Biochemist: The target is a PIN family toxin component of a toxin-antitoxin system from Acidobacteriota, possibly a single domain of it. Its sequence is: MRFTLDSNILVRAVTSPHGPALRVLDTVLGAHALVLSRFILDEVERVLLYPRLQARYRITPKEAARFAGSLADASHLVEPVVVRPIVLSDPDDDPVLYTAVDGKADVLCTRNIQHCAAPEVRSFCAERGIRVMTDLDVLHDLLGGG

The starting binder is an antibody Fv: VH: QVQLQESGAEVMKPGASVKISCKATGYTFTRHLMEWVKQRPGHGLEWIGEIYPKTGSTYYNEKFKGKATFTADTSSNTAYMQLSSLTSEDSAVYYCARTDFFGTYWGQGTTLTVSS VL: DIELTQSPATLSVTPGDSVSLSCRASQSVSDKLHWYQQKSHESPRLLIKYASTLASGIPSRFSGSGSGTDFTLSINSVETEDFGMYFCQQFSDYPDTFGGGTKLEIK

Co-folded model of the target and the binder:
């Protein structure tokens, strides 16, 4: 299967190494395909350097760059075209949605349920064969159904 | 599949300048820091500094400021290190390297000999 | 600059022996320390990342431990291919620095 992981999932893979996000990332890299974009990679690199995350997790600029670079190498990169707004509650999420669309993802994995799992967004994704799931949802589905 | 191919061995006179290249293949060149390392017999490994091709940002070890200059050409996926005002102390093997979350990749090394 | 002191400078062993190599930092580097192997006329090879995580493709007889200032590389049952130089590198503070190395040689 093809998975697009939102930046919040990817950041959590670094900050919570025993949590579900890293387990999803490892499973996707080991047995599936990771679909990302320059937008997601730039956002991951930027968010890892937020002062509160640096203070709490001691992430250096060198380390943030190394993680984003590793994701770039390990993924199928697309440059999405946002043809119209779909995530109306937070249009800044449209590049993530269109990463999944243009990359032909089977799953869009995100914790941004308030915006990315809204009924109109789910319908748009469902018409294109894209399931919107959290990292916990992905683990249950992958572990339970194989 | 990641390969770092350095330019060939150089023999130079004191006071000259040399430019060592590191051609990268098999990965997203712009998204990886390129590091440069010096190795002399009996002196171990010395980190010279790094360049981030995405931004053009550089960091130099203070010991090598004014000695080394880094550039990157994103159209050819090639990093460069220029060494200026060469002395016998610059005789060494020079490596380019990149480190990511999964591992570190090194060039084959460029031997520089500075002799009169 | 953070100084890394490796000991011993040379370690002579017979294949099958188990060994520990030390790397000590002049100030805390937390877990931001890598271990490398370098054989004659070759580029360094990453063995251990972040003090304790085995790099991809590295045999499980290698392990790393430590945090802060004191770090150990352990080799359980040394094989003939393990002889060579071992270096630690810190990347906690600029500039990155390397230890002086430990030579692992056949007794």
């Amino acid at each position: 299967m093809r998975f697009t992981l939102d930046s919040n999932i990817l950041v959590r893979a670094v900050t919570s190494p025993h949590g579900p996000a890293l387990r999803v990332l490892d499973t996707v890299l080991g047995a599936h395909a990771l679909v990302l974009s320059r937008f997601i990679l730039d956002e991951v690199e930027r968010v890892l350097l937020y002062p509160r995350l640096q203070a709490r997790y001691r992430i250096t600029p060198k380390e943030a760059a190394r993680f984003a670079g590793s994701l770039a190498d390990a993924s199928h990169l697309v440059e999405p075209v946002v043809v119209r707004p779909i995530v109306l509650s937070d249009p800044d999420d449209d590049p993530v949605l269109y990463t999944a669309v243009d990359g032909k993802a089977d799953v869009l994995c995100t914790r941004n349920i308030q915006h990315c799992a809204a009924p109109e967004v789910r319908s748009f994704c469902a018409e294109r064969g894209i399931r919107v799931m959290t990292d916990l949802d992905v683990l249950h589905d992958l572990l339970g159904g194989g | 599949q990641v390969q770092l191919q350095e330019s060939g061995a150089e023999v130079m006179k004191p006071g000259a300048s040399v430019k060592i290249s590191c051609k990268a293949t098999g990965y997203t060149f712009t998204r990886h820091l390129m590091e440069w390392v010096k190795q002399r017999p009996g002196h171990g490994l010395e980190w010279i500094g790094e360049i981030y091709p995405k931004t053009g940002s550089t960091y130099y070890n203070e010991k090598f400021k004014g000695k080394a200059t880094f550039t990157a050409d994103t159209s050819s996926n090639t990093a460069y290190m220029q060494l200026s005002s060469l002395t016998s102390e610059d005789s060494a093997v020079y490596y380019c390297a990149r480190t990511d979350f999964f591992g570190t990749y090194w060039g084959q090394g460029t031997t520089l000999t500075v002799s009169s | 600059d953070i100084e890394l002191t490796q000991s011993p400078a040379t370690l002579s062993v017979t294949p099958g022996d188990s060994v520990s190599l030390s790397c000590r930092a002049s100030q805390s580097v937390s877990d931001k320390l890598h271990w490398y192997q370098q054989k004659s006329h070759e580029s360094p090879r990453l063995l251990i990342k972040y003090a304790s995580t085995l790099a991809s493709g590295i045999p499980s007889r290698f392990s790393g431990s430590g945090s802060g200032t004191d770090f150990t590389l352990s080799i359980n049952s040394v094989e003939t291919e393990d002889f060579g130089m071992y270096f630690c590198q810190q990347f906690s503070d600029y500039p990155d620095t390397f230890g002086g190395g430990t030579k692992l040689e056949i007794k």

Where does it sit?

Structural biologist: On a mostly helical surface, taking in the target's Leu41, Asp42 and Glu45 and the stretch from Lys62 to Asp73, with a loop at Arg58 to Thr60 alongside. The structures are models, so every effect on binding is a prediction. Numbering runs sequentially along each chain. Antibody residues carry VH or VL, and unprefixed residues are the target's.

Biochemist: The first round is VH Tyr52Asn + VH Asp100Lys. What do those positions touch?

Structural biologist: VH Tyr52, in CDR-H2, lies against Glu45 and Ala65 and hydrogen-bonds to Glu45. VH Asp100, in CDR-H3, sits near the like-charged Asp73. The pair is strongly disfavored by the calculation, and no reliable pose emerges. A lysine might seem a natural partner for Asp73, but its effect cannot be separated from the loss of the tyrosine.

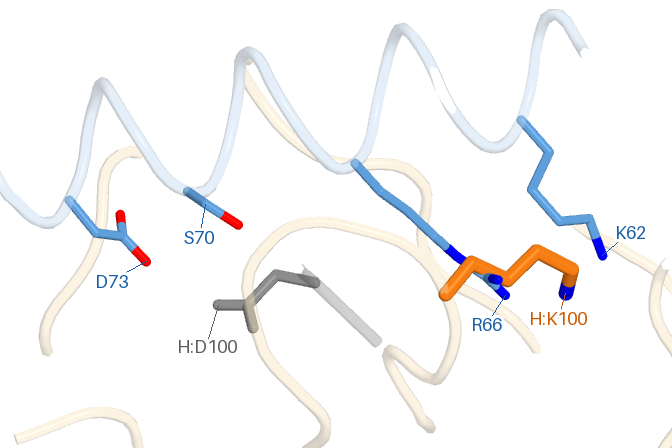
VH Asp100Lys, overlaid on the earlier pose near Lys62, Arg66, Ser70 and Asp73, with the old side chain gray, the new one orange and target residues blue. These views use one predicted model apiece and draw its polar contacts as dashes; some don't hold up in repeat predictions, and the text doesn't count them.

Biochemist: What about VH Phe102Asn?

Structural biologist: This CDR-H3 phenylalanine rests against Ser70. The predicted effect is neutral, so the starting design stays. Asparagine only grazes Ser70, which suggests that the ring's contact contributes little.

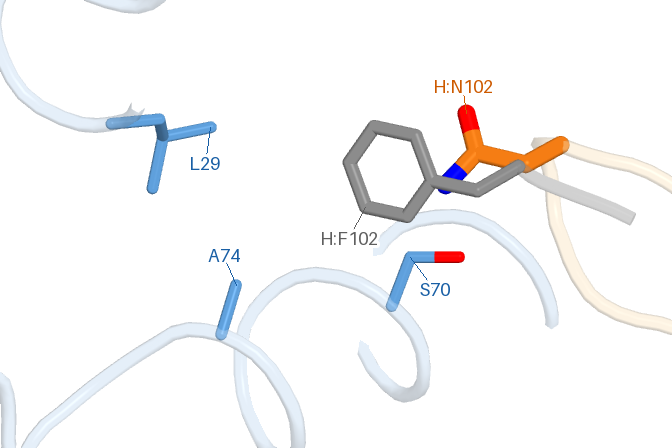
VH Phe102Asn with the target's Leu29, Ser70 and Ala74.

Biochemist: And VH Arg31Tyr, in CDR-H1?

Structural biologist: The arginine touches Leu41 and Ala72 and forms salt bridges with Asp42 and Glu45. The substitution is favored by the calculation, giving a new best design so far. Tyrosine keeps the Leu41 and Ala72 contacts, adds packing against Arg38 and hydrogen-bonds to Asp42. Covering this partly nonpolar patch is probably worth more than the ion pairs, whose formation means stripping water from charged groups.

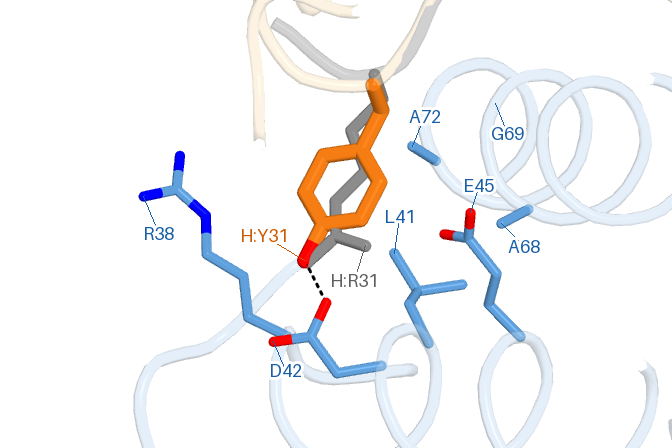
VH Arg31Tyr among Arg38, Leu41, Asp42, Glu45 and Ala72.

Biochemist: How does VH Phe101Leu + VL Thr53Ser fare on that background?

Structural biologist: VH Phe101 leans on Phe67, and its backbone hydrogen-bonds to Ser70. VL Thr53, in CDR-L2, has no lasting hold on the target. The predicted effect is positive, and both are carried forward. Leucine preserves the old interactions and also nestles against Ser70. VH Thr28 picks up Ala72, while VL Lys32 loses packing with Thr60 and VL Tyr50 with Glu63. Leucine may fit better, though the serine, still out of contact, could also contribute.

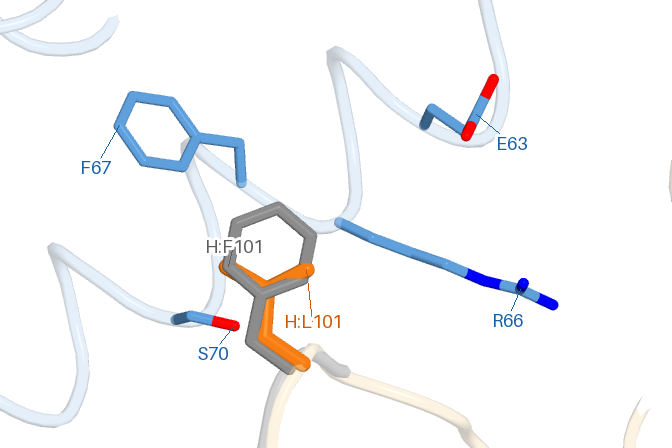
VH Phe101Leu beside Glu63, Arg66, Phe67 and Ser70.

Biochemist: What happens with VH Thr99Lys + VH Asp100Tyr?

Structural biologist: VH Thr99 sits against Arg66, and VH Asp100 is still near Asp73. The predicted effect is strongly negative, with no dependable pose to inspect. Lysine might repel Arg66, or the larger side chains might distort CDR-H3, but these are guesses.

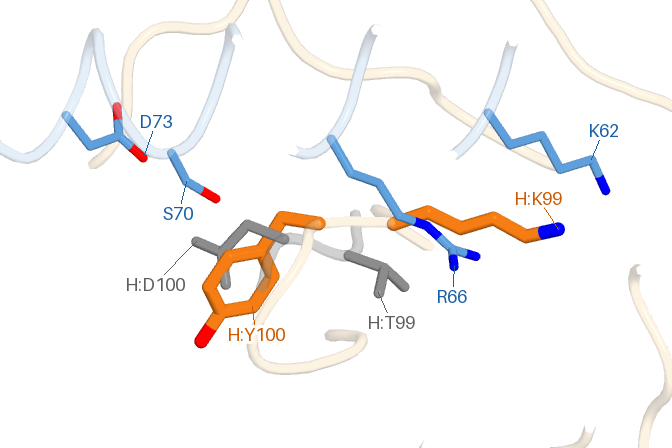
VH Thr99Lys + VH Asp100Tyr near Lys62, Arg66, Ser70 and Asp73.

Biochemist: Next comes VH Thr30Ser + VL Lys32Thr.

Structural biologist: VH Thr30 just brushes Arg38. VL Lys32, in CDR-L1, lies along Glu63, forms a salt bridge with it and hydrogen-bonds to the Arg58 backbone. This round is disfavored by the calculation. Serine gains a hydrogen bond to Arg38, but the short threonine hardly reaches Glu63. VL Tyr50 also loses its bond to Glu63, and VL Phe91 its contact with Lys62. The weakened VL network is the likelier cause, although neither substitution is isolated.

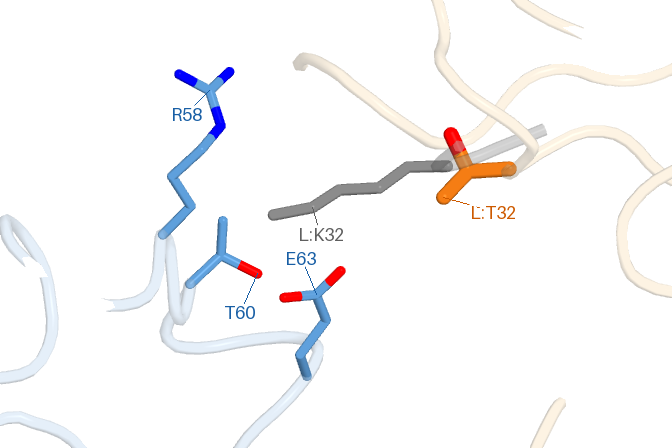
VL Lys32Thr with Arg58, Thr60 and Glu63.

Biochemist: And VH Tyr52Asp by itself?

Structural biologist: It replaces the tyrosine that covers Ala65 and bonds to Glu45. The predicted effect is negative. Aspartate makes no stable contact, presumably being too short and repelled by Glu45. CDR-H1 changes too: VH Tyr31 gains Leu77 but loses its Asp42 bond, and VH Thr28 loses Ala72 and its backbone bond to Asp73.

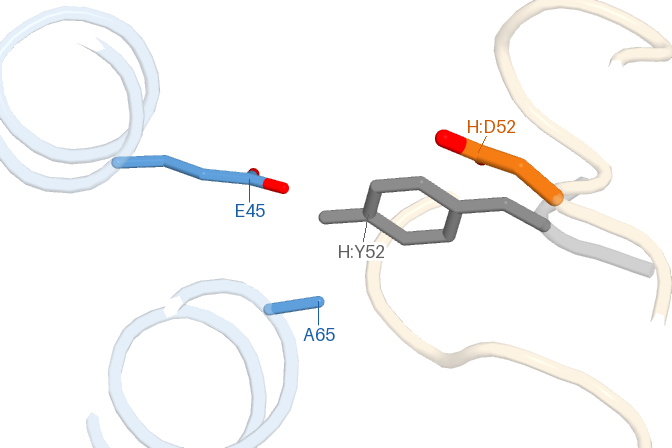
VH Tyr52Asp opposite Glu45 and Ala65.

Biochemist: What does VH Tyr31Arg + VL Asp96Asn do?

Structural biologist: VH Tyr31 covers Arg38, Leu41 and Ala72, with hydrogen bonds to Asp42 and the Arg38 backbone. VL Asp96, in CDR-L3, forms a salt bridge with Lys62. The combination is heavily disfavored by the calculation. Arginine pairs with Asp42 but retains packing only with Leu41. Asparagine reduces the Lys62 salt bridge to a hydrogen bond, and VL Tyr94 slips off Lys62. Undoing the earlier gain probably explains part of this, and removing a charge beside Lys62 may add to it.

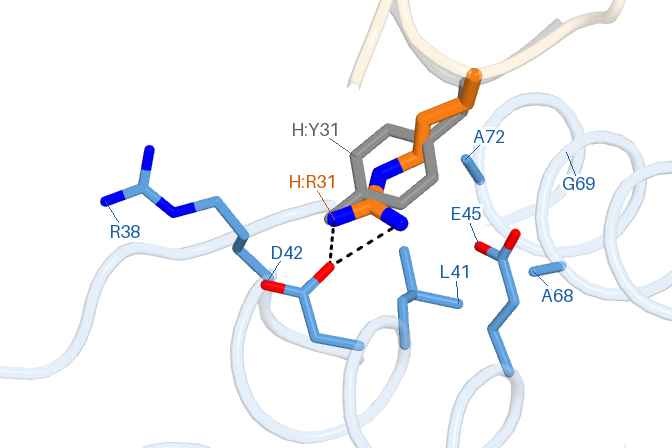
VH Tyr31Arg among Arg38, Leu41, Asp42, Glu45 and Ala72.

Biochemist: How about VL Tyr50Glu?

Structural biologist: That CDR-L2 tyrosine hydrogen-bonds to Glu63. The predicted effect is negative. Glutamate finds no lasting partner, plausibly because it replaces a hydrogen-bond donor with a charge that Glu63 repels.

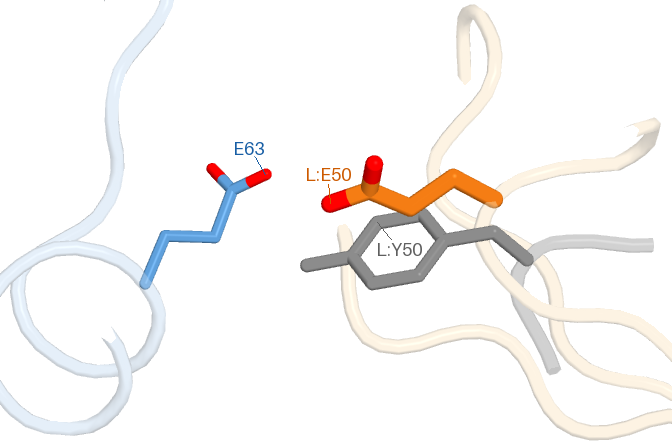
VL Tyr50Glu and the target's Glu63.

Biochemist: And VH Tyr52Arg?

Structural biologist: Again the starting point is a ring against Glu45 and Ala65, its hydroxyl bonded to Glu45. Arginine is strongly disfavored by the calculation. It does form a salt bridge with Glu45, but the packing disappears, as does the bond from VH Tyr31 to Asp42. With either charge doing worse than tyrosine, I infer that the ring's fit matters more here than charge pairing.

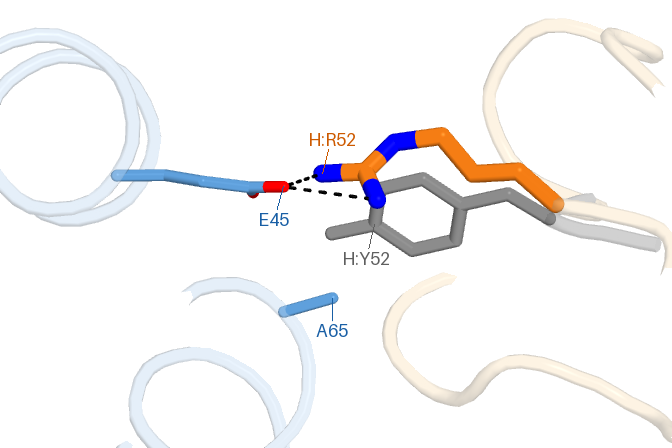
VH Tyr52Arg opposite Glu45 and Ala65.

Biochemist: What comes of VH Tyr31Leu?

Structural biologist: The tyrosine spans Arg38, Leu41 and Ala72 and bonds to Asp42 and the Arg38 backbone. The predicted effect is about neutral, so tyrosine stays. Leucine touches Arg38 and Ala72 without hydrogen bonding, and VH Thr28 loses Ala72 and its backbone bond to Asp73. Nonpolar coverage appears to be enough at position 31.

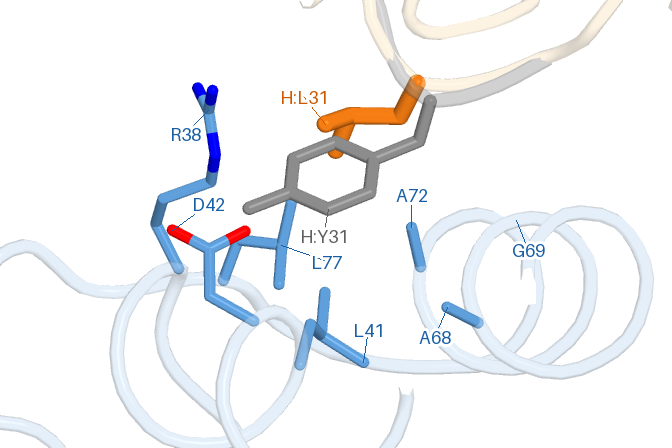
VH Tyr31Leu among Arg38, Leu41, Asp42, Ala72 and Leu77.

Biochemist: Then there is VH Tyr27Lys + VH Gly103Asn.

Structural biologist: VH Tyr27, in CDR-H1, only skims Asp73, and VH Gly103, in CDR-H3, has no regular contact. The pair is favored by the calculation and joins the best design so far. Neither new residue holds the target. VH Tyr31 gains Leu77 but drops its Asp42 bond, while Asp73 loses its backbone bond from VH Thr28 and its salt bridge with VH Arg98. These contacts don't explain the gain, and neither substitution can take the credit alone.

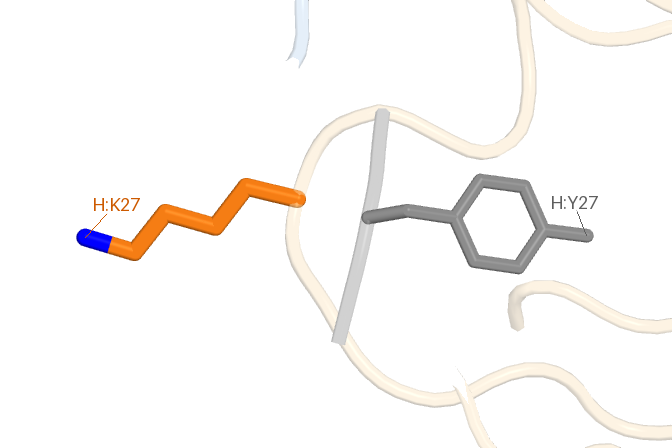
VH Tyr27Lys, with the earlier binder overlaid on the new pose and no target residue near enough to draw.

Biochemist: What about VH Leu101Trp + VL Lys32Arg?

Structural biologist: The leucine contacts Phe67 and Ser70, and the lysine engages Glu63 and the Arg58 backbone. Together the substitutions are disfavored by the calculation. Arginine reproduces the lysine's interactions. Tryptophan keeps Phe67 and the backbone bond to Ser70 and reaches Val14, but gives up packing against Ser70. VL Phe91 also loses Lys62. Extra bulk may unsettle the fit, though either residue could be responsible.

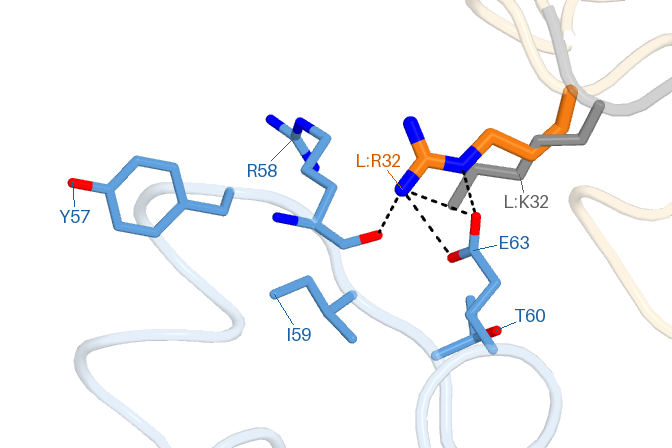
VL Lys32Arg beside Tyr57, Arg58, Ile59, Thr60 and Glu63.

Biochemist: And VH Tyr52Phe + VH Asp100Leu?

Structural biologist: These remove the hydroxyl bonded to Glu45 and the acid near Asp73. The predicted effect is sharply negative, and the pose is too uncertain to interpret. Every round replacing VH Asp100 has gone this way, so it may support the loop despite its like-charged neighbor. Each also includes another substitution, however, and here the missing hydroxyl could matter.

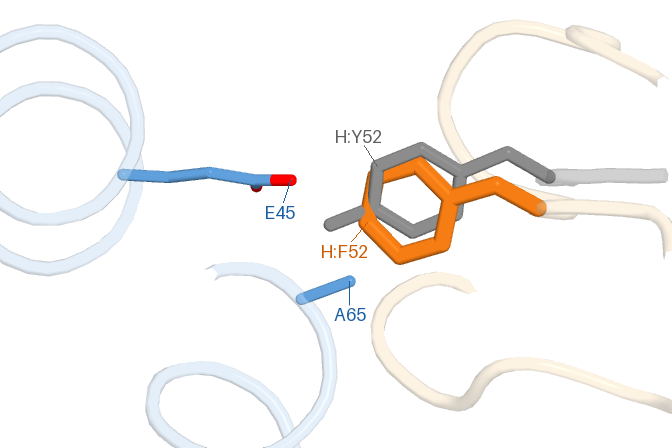
VH Tyr52Phe opposite Glu45 and Ala65.

Biochemist: How does VH Phe102Leu compare?

Structural biologist: By now the phenylalanine makes only glancing contact with Ser70. The calculation is essentially indifferent, and the substitution is not kept. Leucine has no persistent contact, and VH Arg98 regains its salt bridge with Asp73 to no evident benefit. As with asparagine, position 102 looks peripheral.

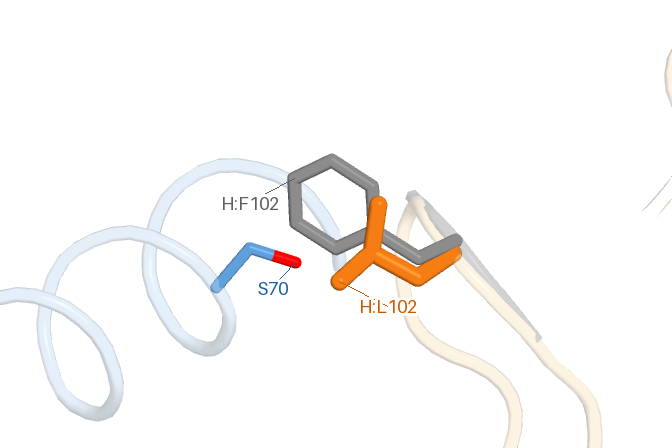
VH Phe102Leu near Ser70.

Biochemist: What of VH Tyr31Phe + VH Leu101Val?

Structural biologist: The tyrosine now covers Arg38, Leu41, Ala72 and Leu77, while the leucine meets Phe67 and Ser70. The predicted effect is again neutral, leaving the best design so far unchanged. Both replacements preserve those contacts, VH Lys54 gains packing with Arg38, and VL Tyr50 regains it with Glu63. Unless opposing effects cancel, the hydroxyl at 31 is dispensable and a smaller branched residue suffices at 101.

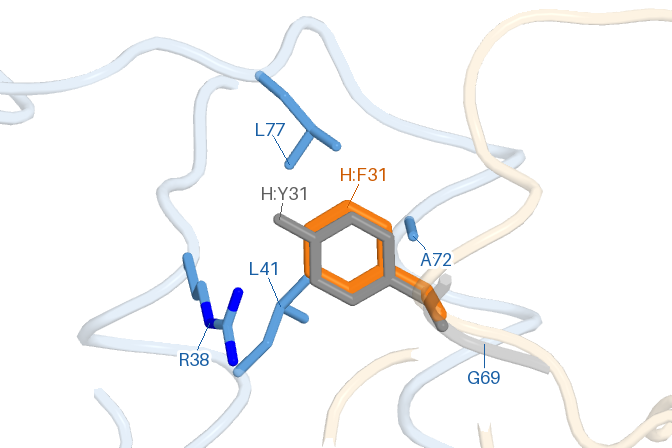
VH Tyr31Phe among Arg38, Leu41, Gly69, Ala72 and Leu77.

Biochemist: Which design comes out best overall?

Structural biologist: The one carrying VH Tyr27Lys + VH Arg31Tyr + VH Phe101Leu + VH Gly103Asn + VL Thr53Ser. It is strongly favored by the calculation over the start, and its interface is confidently modeled. Its sequence is: VH: QVQLQESGAEVMKPGASVKISCKATGKTFTYHLMEWVKQRPGHGLEWIGEIYPKTGSTYYNEKFKGKATFTADTSSNTAYMQLSSLTSEDSAVYYCARTDLFNTYWGQGTTLTVSS VL: DIELTQSPATLSVTPGDSVSLSCRASQSVSDKLHWYQQKSHESPRLLIKYASSLASGIPSRFSGSGSGTDFTLSINSVETEDFGMYFCQQFSDYPDTFGGGTKLEIK

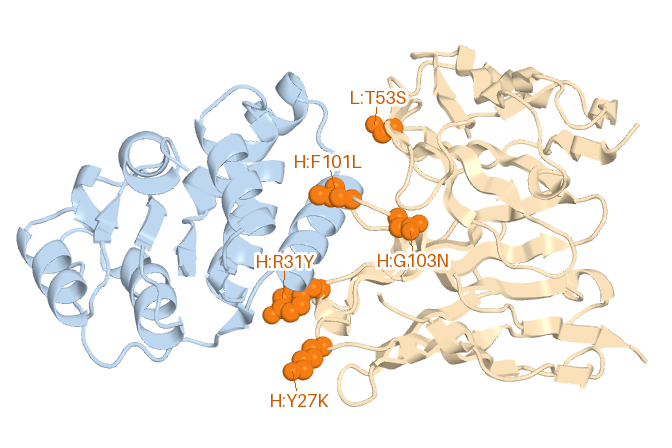
The whole final complex, with the target pale blue, the binder pale orange and the side chains that differ from the start as orange spheres.

Biochemist: So what does this target want from a binder?

Structural biologist: The predictions favor nonpolar coverage of the Arg38, Leu41 and Ala72 patch from VH 31, where tyrosine, leucine and apparently phenylalanine serve. They favor tyrosine at VH 52 against Glu45 and Ala65, and probably a modest aliphatic residue at VH 101 against Phe67 and Ser70. Glu63 seems to want the donor of VL Tyr50 and a long positive side chain at VL 32.

Lys62 is ringed by VH Glu35, VH Glu50 and VL Asp96, with VH Leu33, VL Phe91 and VL Tyr94 alongside. VH Lys54 pairs with Asp42 and Glu45, and VH Thr28 and VH His32 bond to Asp73. These persist in the models, though none is tested alone.

VH 102 is tolerant, whereas VH Thr99 and VH Asp100 are safest left as they are. The predictions argue against acids facing Glu45 or Glu63, and against trading a well-seated ring at VH 31 or VH 52 for an arginine salt bridge.